The target is an RNase III domain-containing protein from Verrucomicrobiota, and the sequence used may be a single domain of it. The site is a largely helical surface where nonpolar side chains lie among acidic and basic ones.

Target sequence: MKKANSKLDPKRREQELAWIGDTILDLYARTWILENYGTVSGEILRSMTSNQFLACFGNPTSVEARIGVLYREEGMDAAFSWIESELLPLFKKQRKNSR

Starting minibinder, 94 residues: SDDRRREALLDLAQTLVKKFSRRHHGPDAEAIRELAEAAVAAAAEYARGGDKEALEKFLEYMEALAALTSDFDDWDDDDDDDDDDDDDDGDDFG

This is the structural model for those sequences.
């Protein structure tokens, strides 16, 4: 049985933060979709959370890890605000345009 | 809003239970199912009161699930099944 919390292993710590960040991004996306459409759309949810979309901003794992760090250091509202300010504008633009 | 976030977390947790129940068999399947159900319970607690502690428990259970499946990338590499959208009844012969 391995220790789950590996402060001594930076690679595992980044993966744990990215897992947390991925979960938070999913939560943000579902919240936004519910607020704007009244029900969760799987197609929209997948578009907002895909590695293809995140790659527009950098390495997807690193983007997710950054969200995880924000949650750990500043809480859920800060993580949500960051997603809203840094990721959501491009997503909205892509939905409006065929490109 | 807080009400939509609470609703969203519960929906996310229930979707995850379905995924873990369908994808894991063998000796760890019971532990995985129990952790997934605990995550749903934490999400339900958060949905009722918005308590940060319940949200933290949910995320801890998610971390434990990832460790138990030995696959931190399983949720990140979500191109392999693409039906992450909440419903699995519309697909097959039954």
């Amino acid at each position: 049985m391995k220790k789950a919390n590996s402060k001594l292993d930076p690679k595992r710590r980044e993966q744990e933060l990215a897992w947390i960040g991925d979960t938070i991004l999913d939560l943000y996306a579902r919240t936004w979709i519910l607020e704007n459409y009244g029900t969760v759309s799987g197609e929209i949810l997948r578009s907002m959370t895909s590695n293809q979309f995140l790659a527009c901003f950098g390495n997807p794992t690193s983007v997710e890890a950054r969200i995880g760090v924000l949650y750990r250091e500043e809480g859920m509202d800060a993580a949500f605000s960051w997603i809203e300010s840094e990721l959501l504008p491009l997503f909205k633009k892509q939905r409006k345009n065929s490109r | 809003s807080d009400d939509r976030r609470r609703e969203a977390l519960l929906d996310l947790a229930q979707t995850l239970v379905k995924k873990f129940s369908r994808r894991h068999h063998g000796p760890d399947a019971e532990a995985i199912r129990e952790l997934a159900e605990a995550a749903v319970a934490a999400a339900a607690e958060y949905a009722r009161g918005g308590d940060k502690e319940a949200l933290e428990k949910f995320l801890e259970y998610m971390e434990a699930l990832a460790a138990l499946t030995s696959d931190f990338d399983d949720w990140d590499d979500d191109d392999d099944d693409d039906d992450d959208d909440d419903d699995d009844d519309g697909d097959d012969f039954g």

Nothing here is measured: all structures and all effects on binding are a model's predictions.

At the start, binder helix 1 lies against target Leu27, Arg30, Thr31 and Leu34, while helix 3 covers target Trp19, Ile20, Thr23, Tyr71 and Met76. The binder's acidic tail also reaches Trp19. Each design is made from, and compared with, the best so far, called the working design.

The first design combines R4Y and L12S in helix 1, where Arg4 rests on target Leu34 and Glu35, and Leu12 on target Asp26, Leu27 and Arg30. Predicted binding is far weaker, and the binder cannot be placed reliably. Serine probably leaves the surface under Leu12 uncovered, though the tyrosine may contribute.

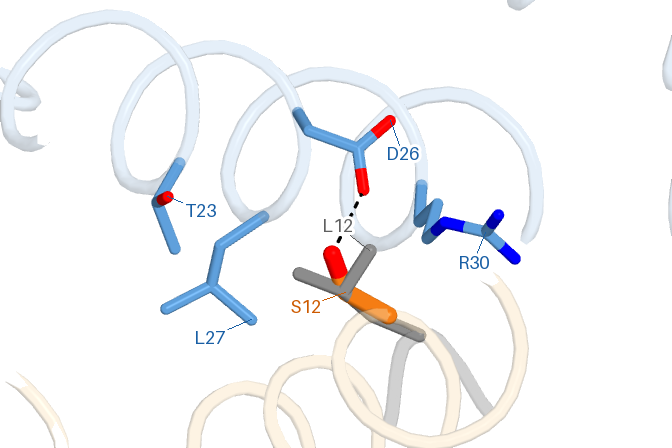
L12S is shown near target Asp26, Leu27 and Arg30, with the old side chain gray, the new one orange and target residues blue. Each close-up shows one of several predicted models, with close polar atoms joined by dashes; the text follows the consensus of the predictions, so the two can differ.

The next design carries L12V, E56Q and D76L. Besides Leu12, it replaces Glu56 of helix 3, which grazes target Tyr71, and Asp76 of the tail, which sits near the like charge of target Asp22. It is a much poorer predicted binder, with no dependable pose. Any relief of repulsion is apparently outweighed, perhaps by valine's shorter reach.

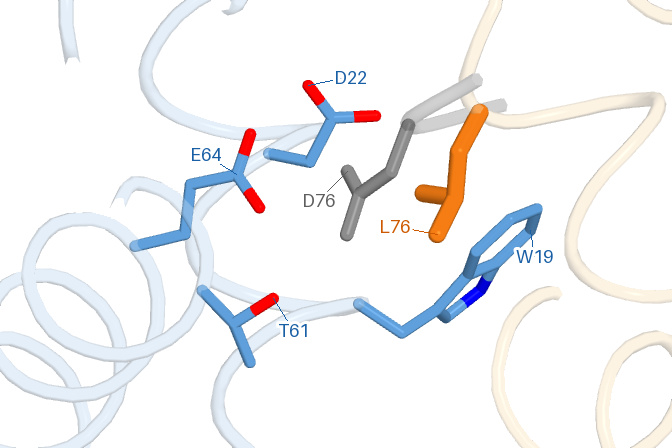
D76L is overlaid on the earlier pose, near target Trp19, Asp22 and Glu64.

A8I, L12E and D82N alter Ala8, which lies against target Arg30 and Thr31, along with Leu12 one turn away and a tail residue lacking a steady contact. Predicted binding is much weaker, and the arrangement is uncertain. Isoleucine may crowd a tight space, and glutamate would put a negative charge beside target Asp26.

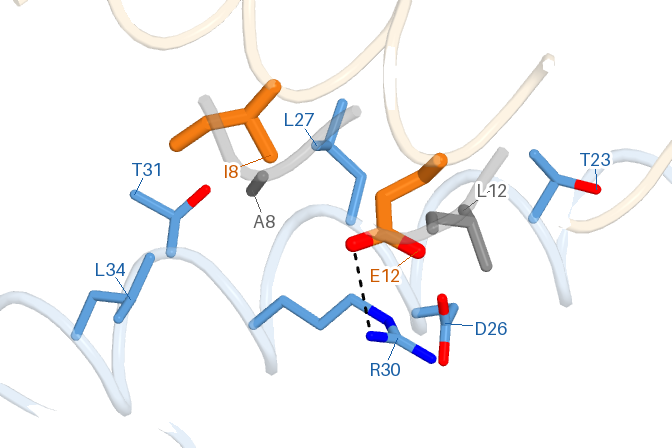
L12E and A8I appear with target Asp26, Leu27, Arg30 and Thr31.

L12Y and W75R enlarge the helix 1 leucine and replace a tail tryptophan that leans on target Trp19. The result is a far poorer predicted binder. In a shifted pose, Tyr12 touches target Thr23, Asp26 and Arg30 but not Leu27, while Arg75 forms a hydrogen bond with target Asn51 and a salt bridge with target Glu64. These polar links probably fail to repay the lost nonpolar packing.

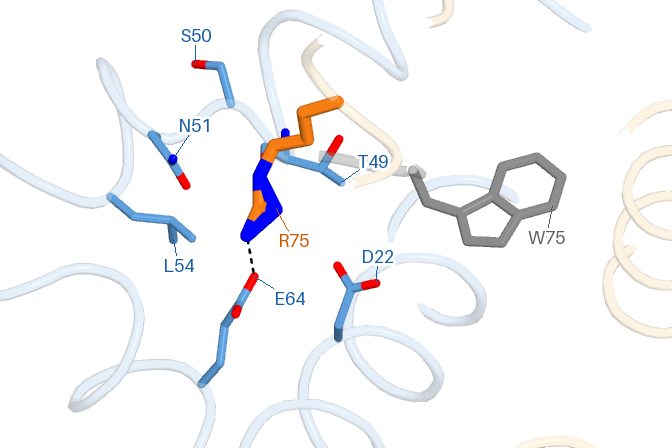
W75R is drawn near target Asn51 and Glu64, with the old binder overlaid on the new pose.

R4N, L9D and A66K change Arg4, Leu9 on target Leu27, and Ala66 of helix 3 on target Trp19. Predicted binding is far weaker, leaving no trustworthy pose. Two charges would now face nonpolar side chains, where shedding their water is likely to be costly.

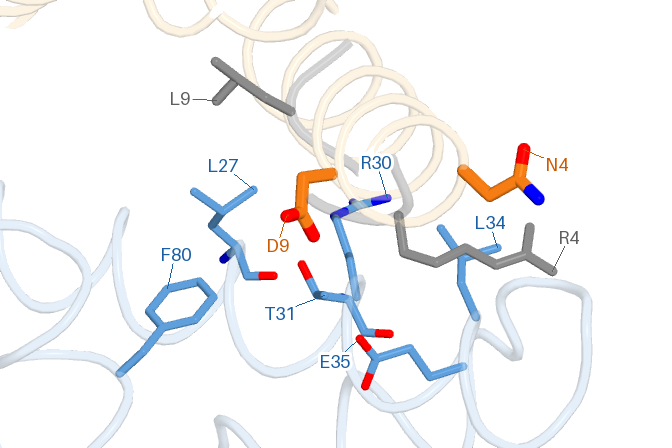
L9D and R4N are overlaid on the earlier pose, beside target Leu27, Leu34 and Glu35.

R5F joins L12V and W75F in another design. Binder Arg5 lies across target Leu27 and Phe80 and forms a salt bridge with target Asp77; Leu12 also covers Leu27, and Trp75 meets target Trp19. This is a much poorer predicted binder, and its placement is unresolved. Losing the charge pair while shrinking two nonpolar side chains is a plausible cause.

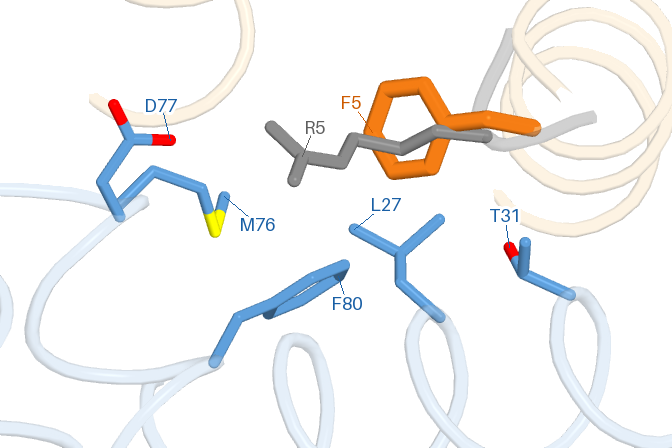
R5F is shown with target Leu27, Asp77 and Phe80.

R4F and E53A replace the arginine over target Leu34 and Glu35 and a helix 3 glutamate with no lasting contact. Predicted binding is stronger, and both changes enter the working design. Phe4 keeps the same partners, Ala53 stays clear of the target, and the binder moves, losing the backbone hydrogen bond from Ser1 to target Glu35 and easing Glu63 away from target Glu16. An aromatic ring may suit Leu34 better than arginine does, but neither change is tested alone.

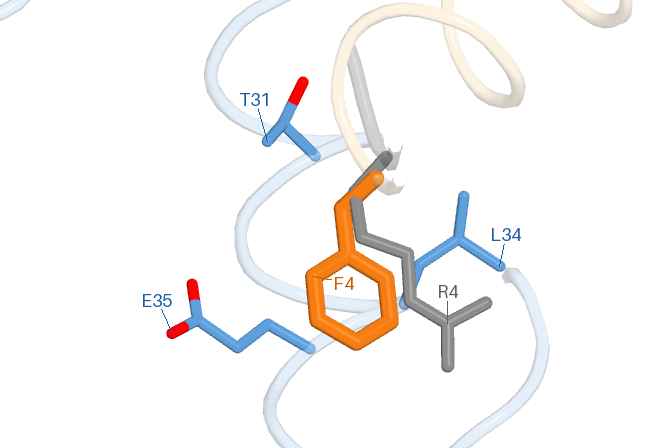
R4F is shown with target Thr31, Leu34 and Glu35.

R5L, D28N and I32V replace the arginine paired with target Asp77 and two helix 2 residues away from the interface. The design is a poorer predicted binder. Leu5 retains only target Phe80, and as the pose adjusts, target Trp19 gains binder Trp75 but loses binder Phe20 and a backbone hydrogen bond with Met62. The missing salt bridge and Leu27 contact are the likeliest explanation.

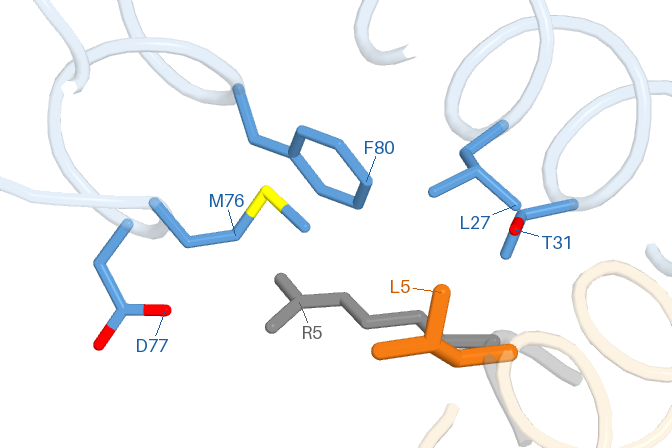
R5L appears beside target Leu27, Asp77 and Phe80.

F4V, D11E and E63W affect Phe4 on target Leu34 and two salt bridges: Asp11 with target Arg30, and Glu63, which also touches target Ile20, with target Arg72. Predicted binding is much weaker. Val4 meets target Thr31, Leu34 and Glu35, and Trp63 meets target Leu17, Ile20 and Arg72, but Glu11 only brushes Arg30 and Val40 of the target. Both bridges are gone, which probably outweighs the added packing.

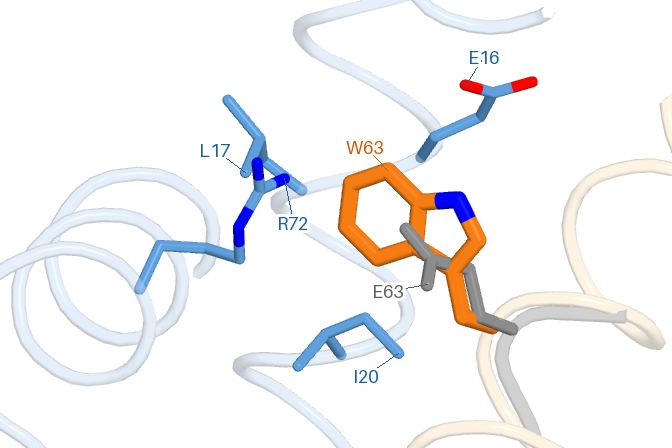
E63W is drawn among target Glu16, Leu17, Ile20 and Arg72.

F20E, L55N and M62W replace Phe20 on target Trp19, Leu55 on target Met76, and Met62 on target Trp19 and Thr23. A far poorer predicted binder results, without a reliable pose. Two nonpolar residues become polar, and tryptophan may be too bulky at position 62.

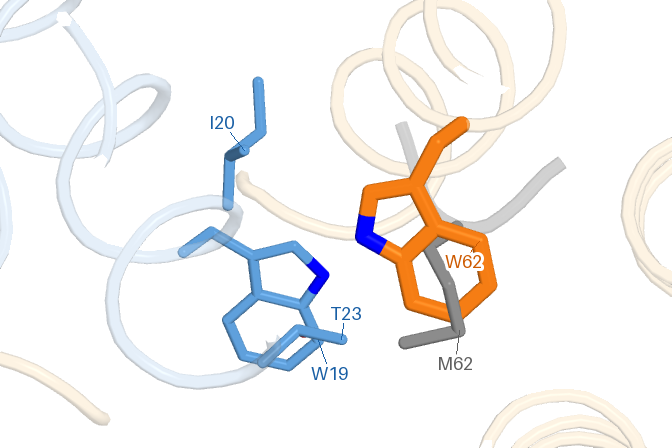
M62W is shown with target Trp19, Ile20 and Thr23.

S1K, T15M and F58T alter residues in only light contact with target Glu35, Arg30 and Thr23, respectively. Predicted binding is far weaker, and no clear arrangement emerges. Such marginal contacts do not explain the loss, although Phe58 might support the binder's own fold.

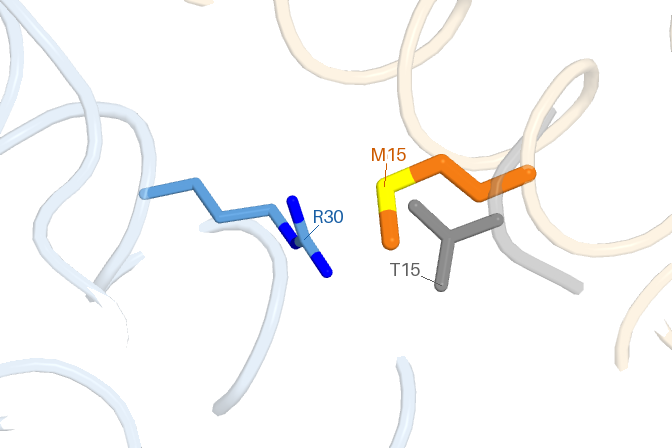
T15M is overlaid on the earlier pose, near target Arg30.

A8T, L12T and T15D run along the face of helix 1 that meets target Arg30, closely at Ala8 and Leu12 and faintly at Thr15. The design is a much poorer predicted binder and cannot be positioned with confidence. The more polar face probably covers target Leu27 and the hydrocarbon stem of Arg30 less well.

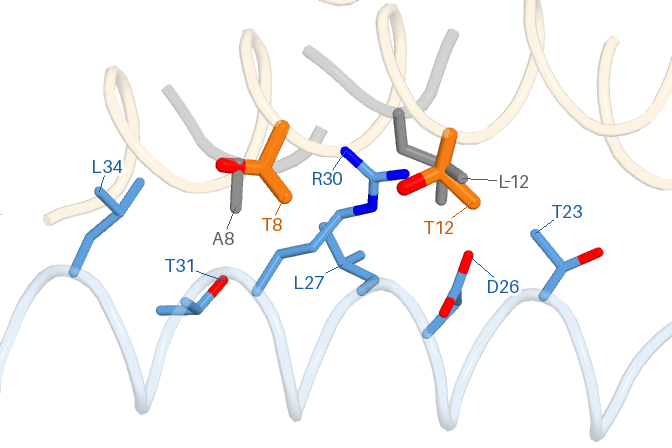
L12T and A8T appear with target Asp26, Leu27, Arg30 and Thr31.

R5F and L12V return as a pair, replacing two residues that share target Leu27. Predicted binding is weaker. The binder shifts, with Phe5 still on target Leu27 and Phe80 and Val12 keeping leucine's partners, but the salt bridge to target Asp77 disappears. As with R5L, this suggests that packing alone cannot replace arginine, though the smaller valine may share the cost.

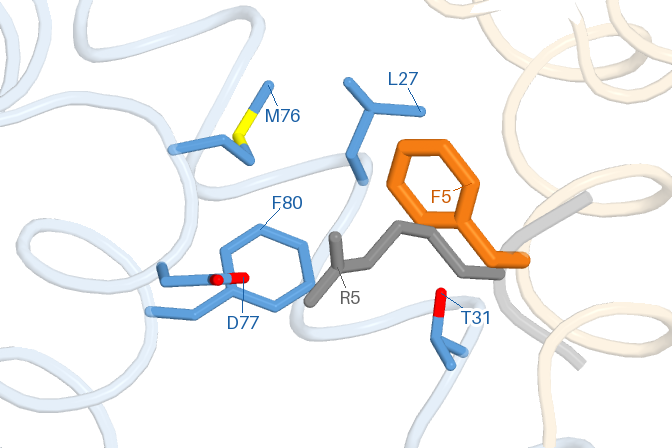
R5F is drawn beside target Leu27, Met76, Asp77 and Phe80.

M62V, A66M and D77E change Met62 on target Trp19 and Thr23, Ala66 on the same tryptophan, and a tail aspartate with no regular partner. This is a better predicted binder, and all three changes are carried forward. In the adjusted pose, Val62 touches only Thr23 and Met66 lies on Trp19, which loses its contact with binder Phe20 and its hydrogen bond with residue 62. A long, flexible side chain may cover the tryptophan better from position 66, although the contributions cannot be separated.

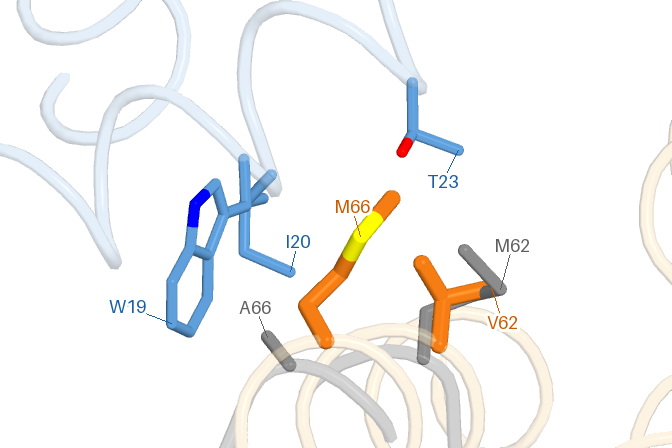
M62V and A66M are shown with target Trp19, Ile20 and Thr23.

F4Q, V62G and D82G replace Phe4 on target Leu34 and Glu35, Val62 on target Thr23, and a free tail residue. Predicted binding is much weaker, with the pose left in doubt. Glutamine and glycine would offer less nonpolar surface, and glycine may also loosen helix 3.

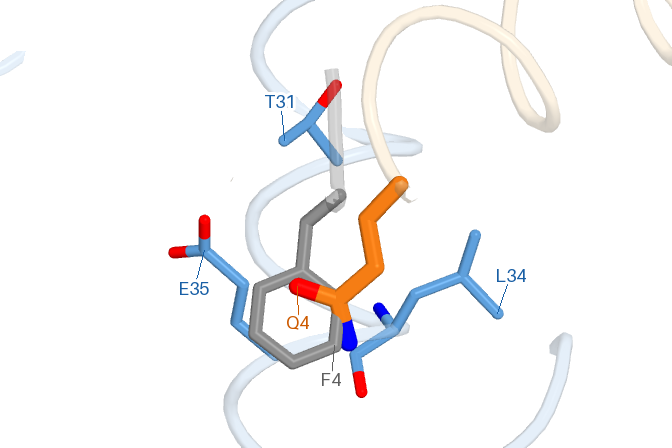
F4Q appears near target Thr31, Leu34 and Glu35.

D11L and D76F exchange two binder aspartates: Asp11, paired with target Arg30, and Asp76, now without a steady contact. The design is a far poorer predicted binder and has no reliable placement. Leucine cannot pair with the arginine, a likely penalty that fits the design containing D11E, though the tail change may also matter.

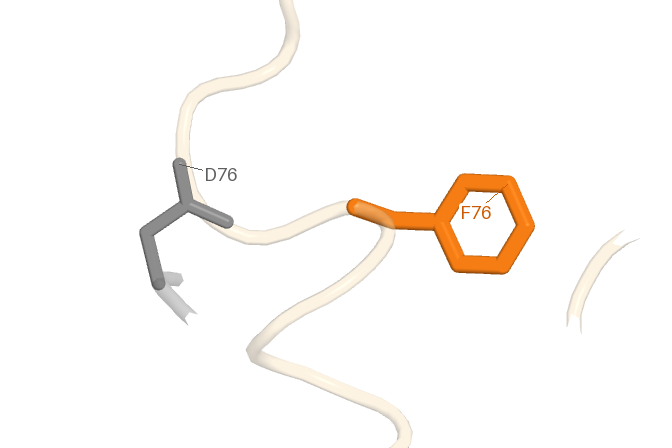
D76F is overlaid on the earlier pose, with no target residue close enough to draw.

The best design overall carries R4F, E53A, M62V, A66M and D77E. Its predicted binding is far stronger than that of the start, and its interface is modelled with confidence.

Final sequence: SDDFRREALLDLAQTLVKKFSRRHHGPDAEAIRELAEAAVAAAAEYARGGDKAALEKFLEYVEALMALTSDFDDWDEDDDDDDDDDDDDGDDFG

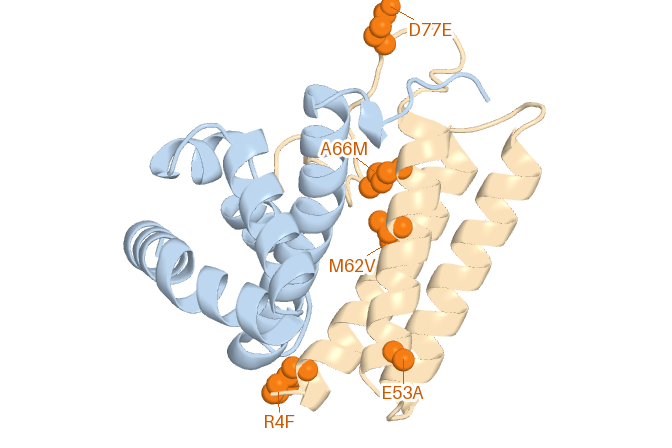
The whole final complex shows the target in pale blue, the binder in pale orange and side chains that differ from the start as orange spheres.

The predictions favor a binder that covers this target's nonpolar surface with two helices and pairs the charges around it. On helix 1, they favor aromatic Phe4 over target Leu34, small Ala8 against target Arg30 and Thr31, and Leu9 and Leu12 over target Leu27. Every design that replaces Leu12 is a poorer predicted binder, though each has other changes too. On helix 3, they favor nonpolar side chains: Leu55 on target Met76, Leu59 on target Thr23, Ile24 and Tyr71, compact Val62 on Thr23, and the longer Met66 on target Trp19.

The favored salt bridges join binder Arg5 to target Asp77, Asp11 to target Arg30, and Glu63 to target Arg72, even though Glu63 ends up near the like charge of target Glu16. The final model also pairs binder Lys52 with target Asp77 and binder Asp71 with target Arg12, though no design tests these. Since changes always come in groups, each preference is an inference. Taken together, the predictions argue against polar or charged replacements at the nonpolar contacts, glycine or a bulky ring at position 62, and giving up a salt bridge for extra hydrophobic surface.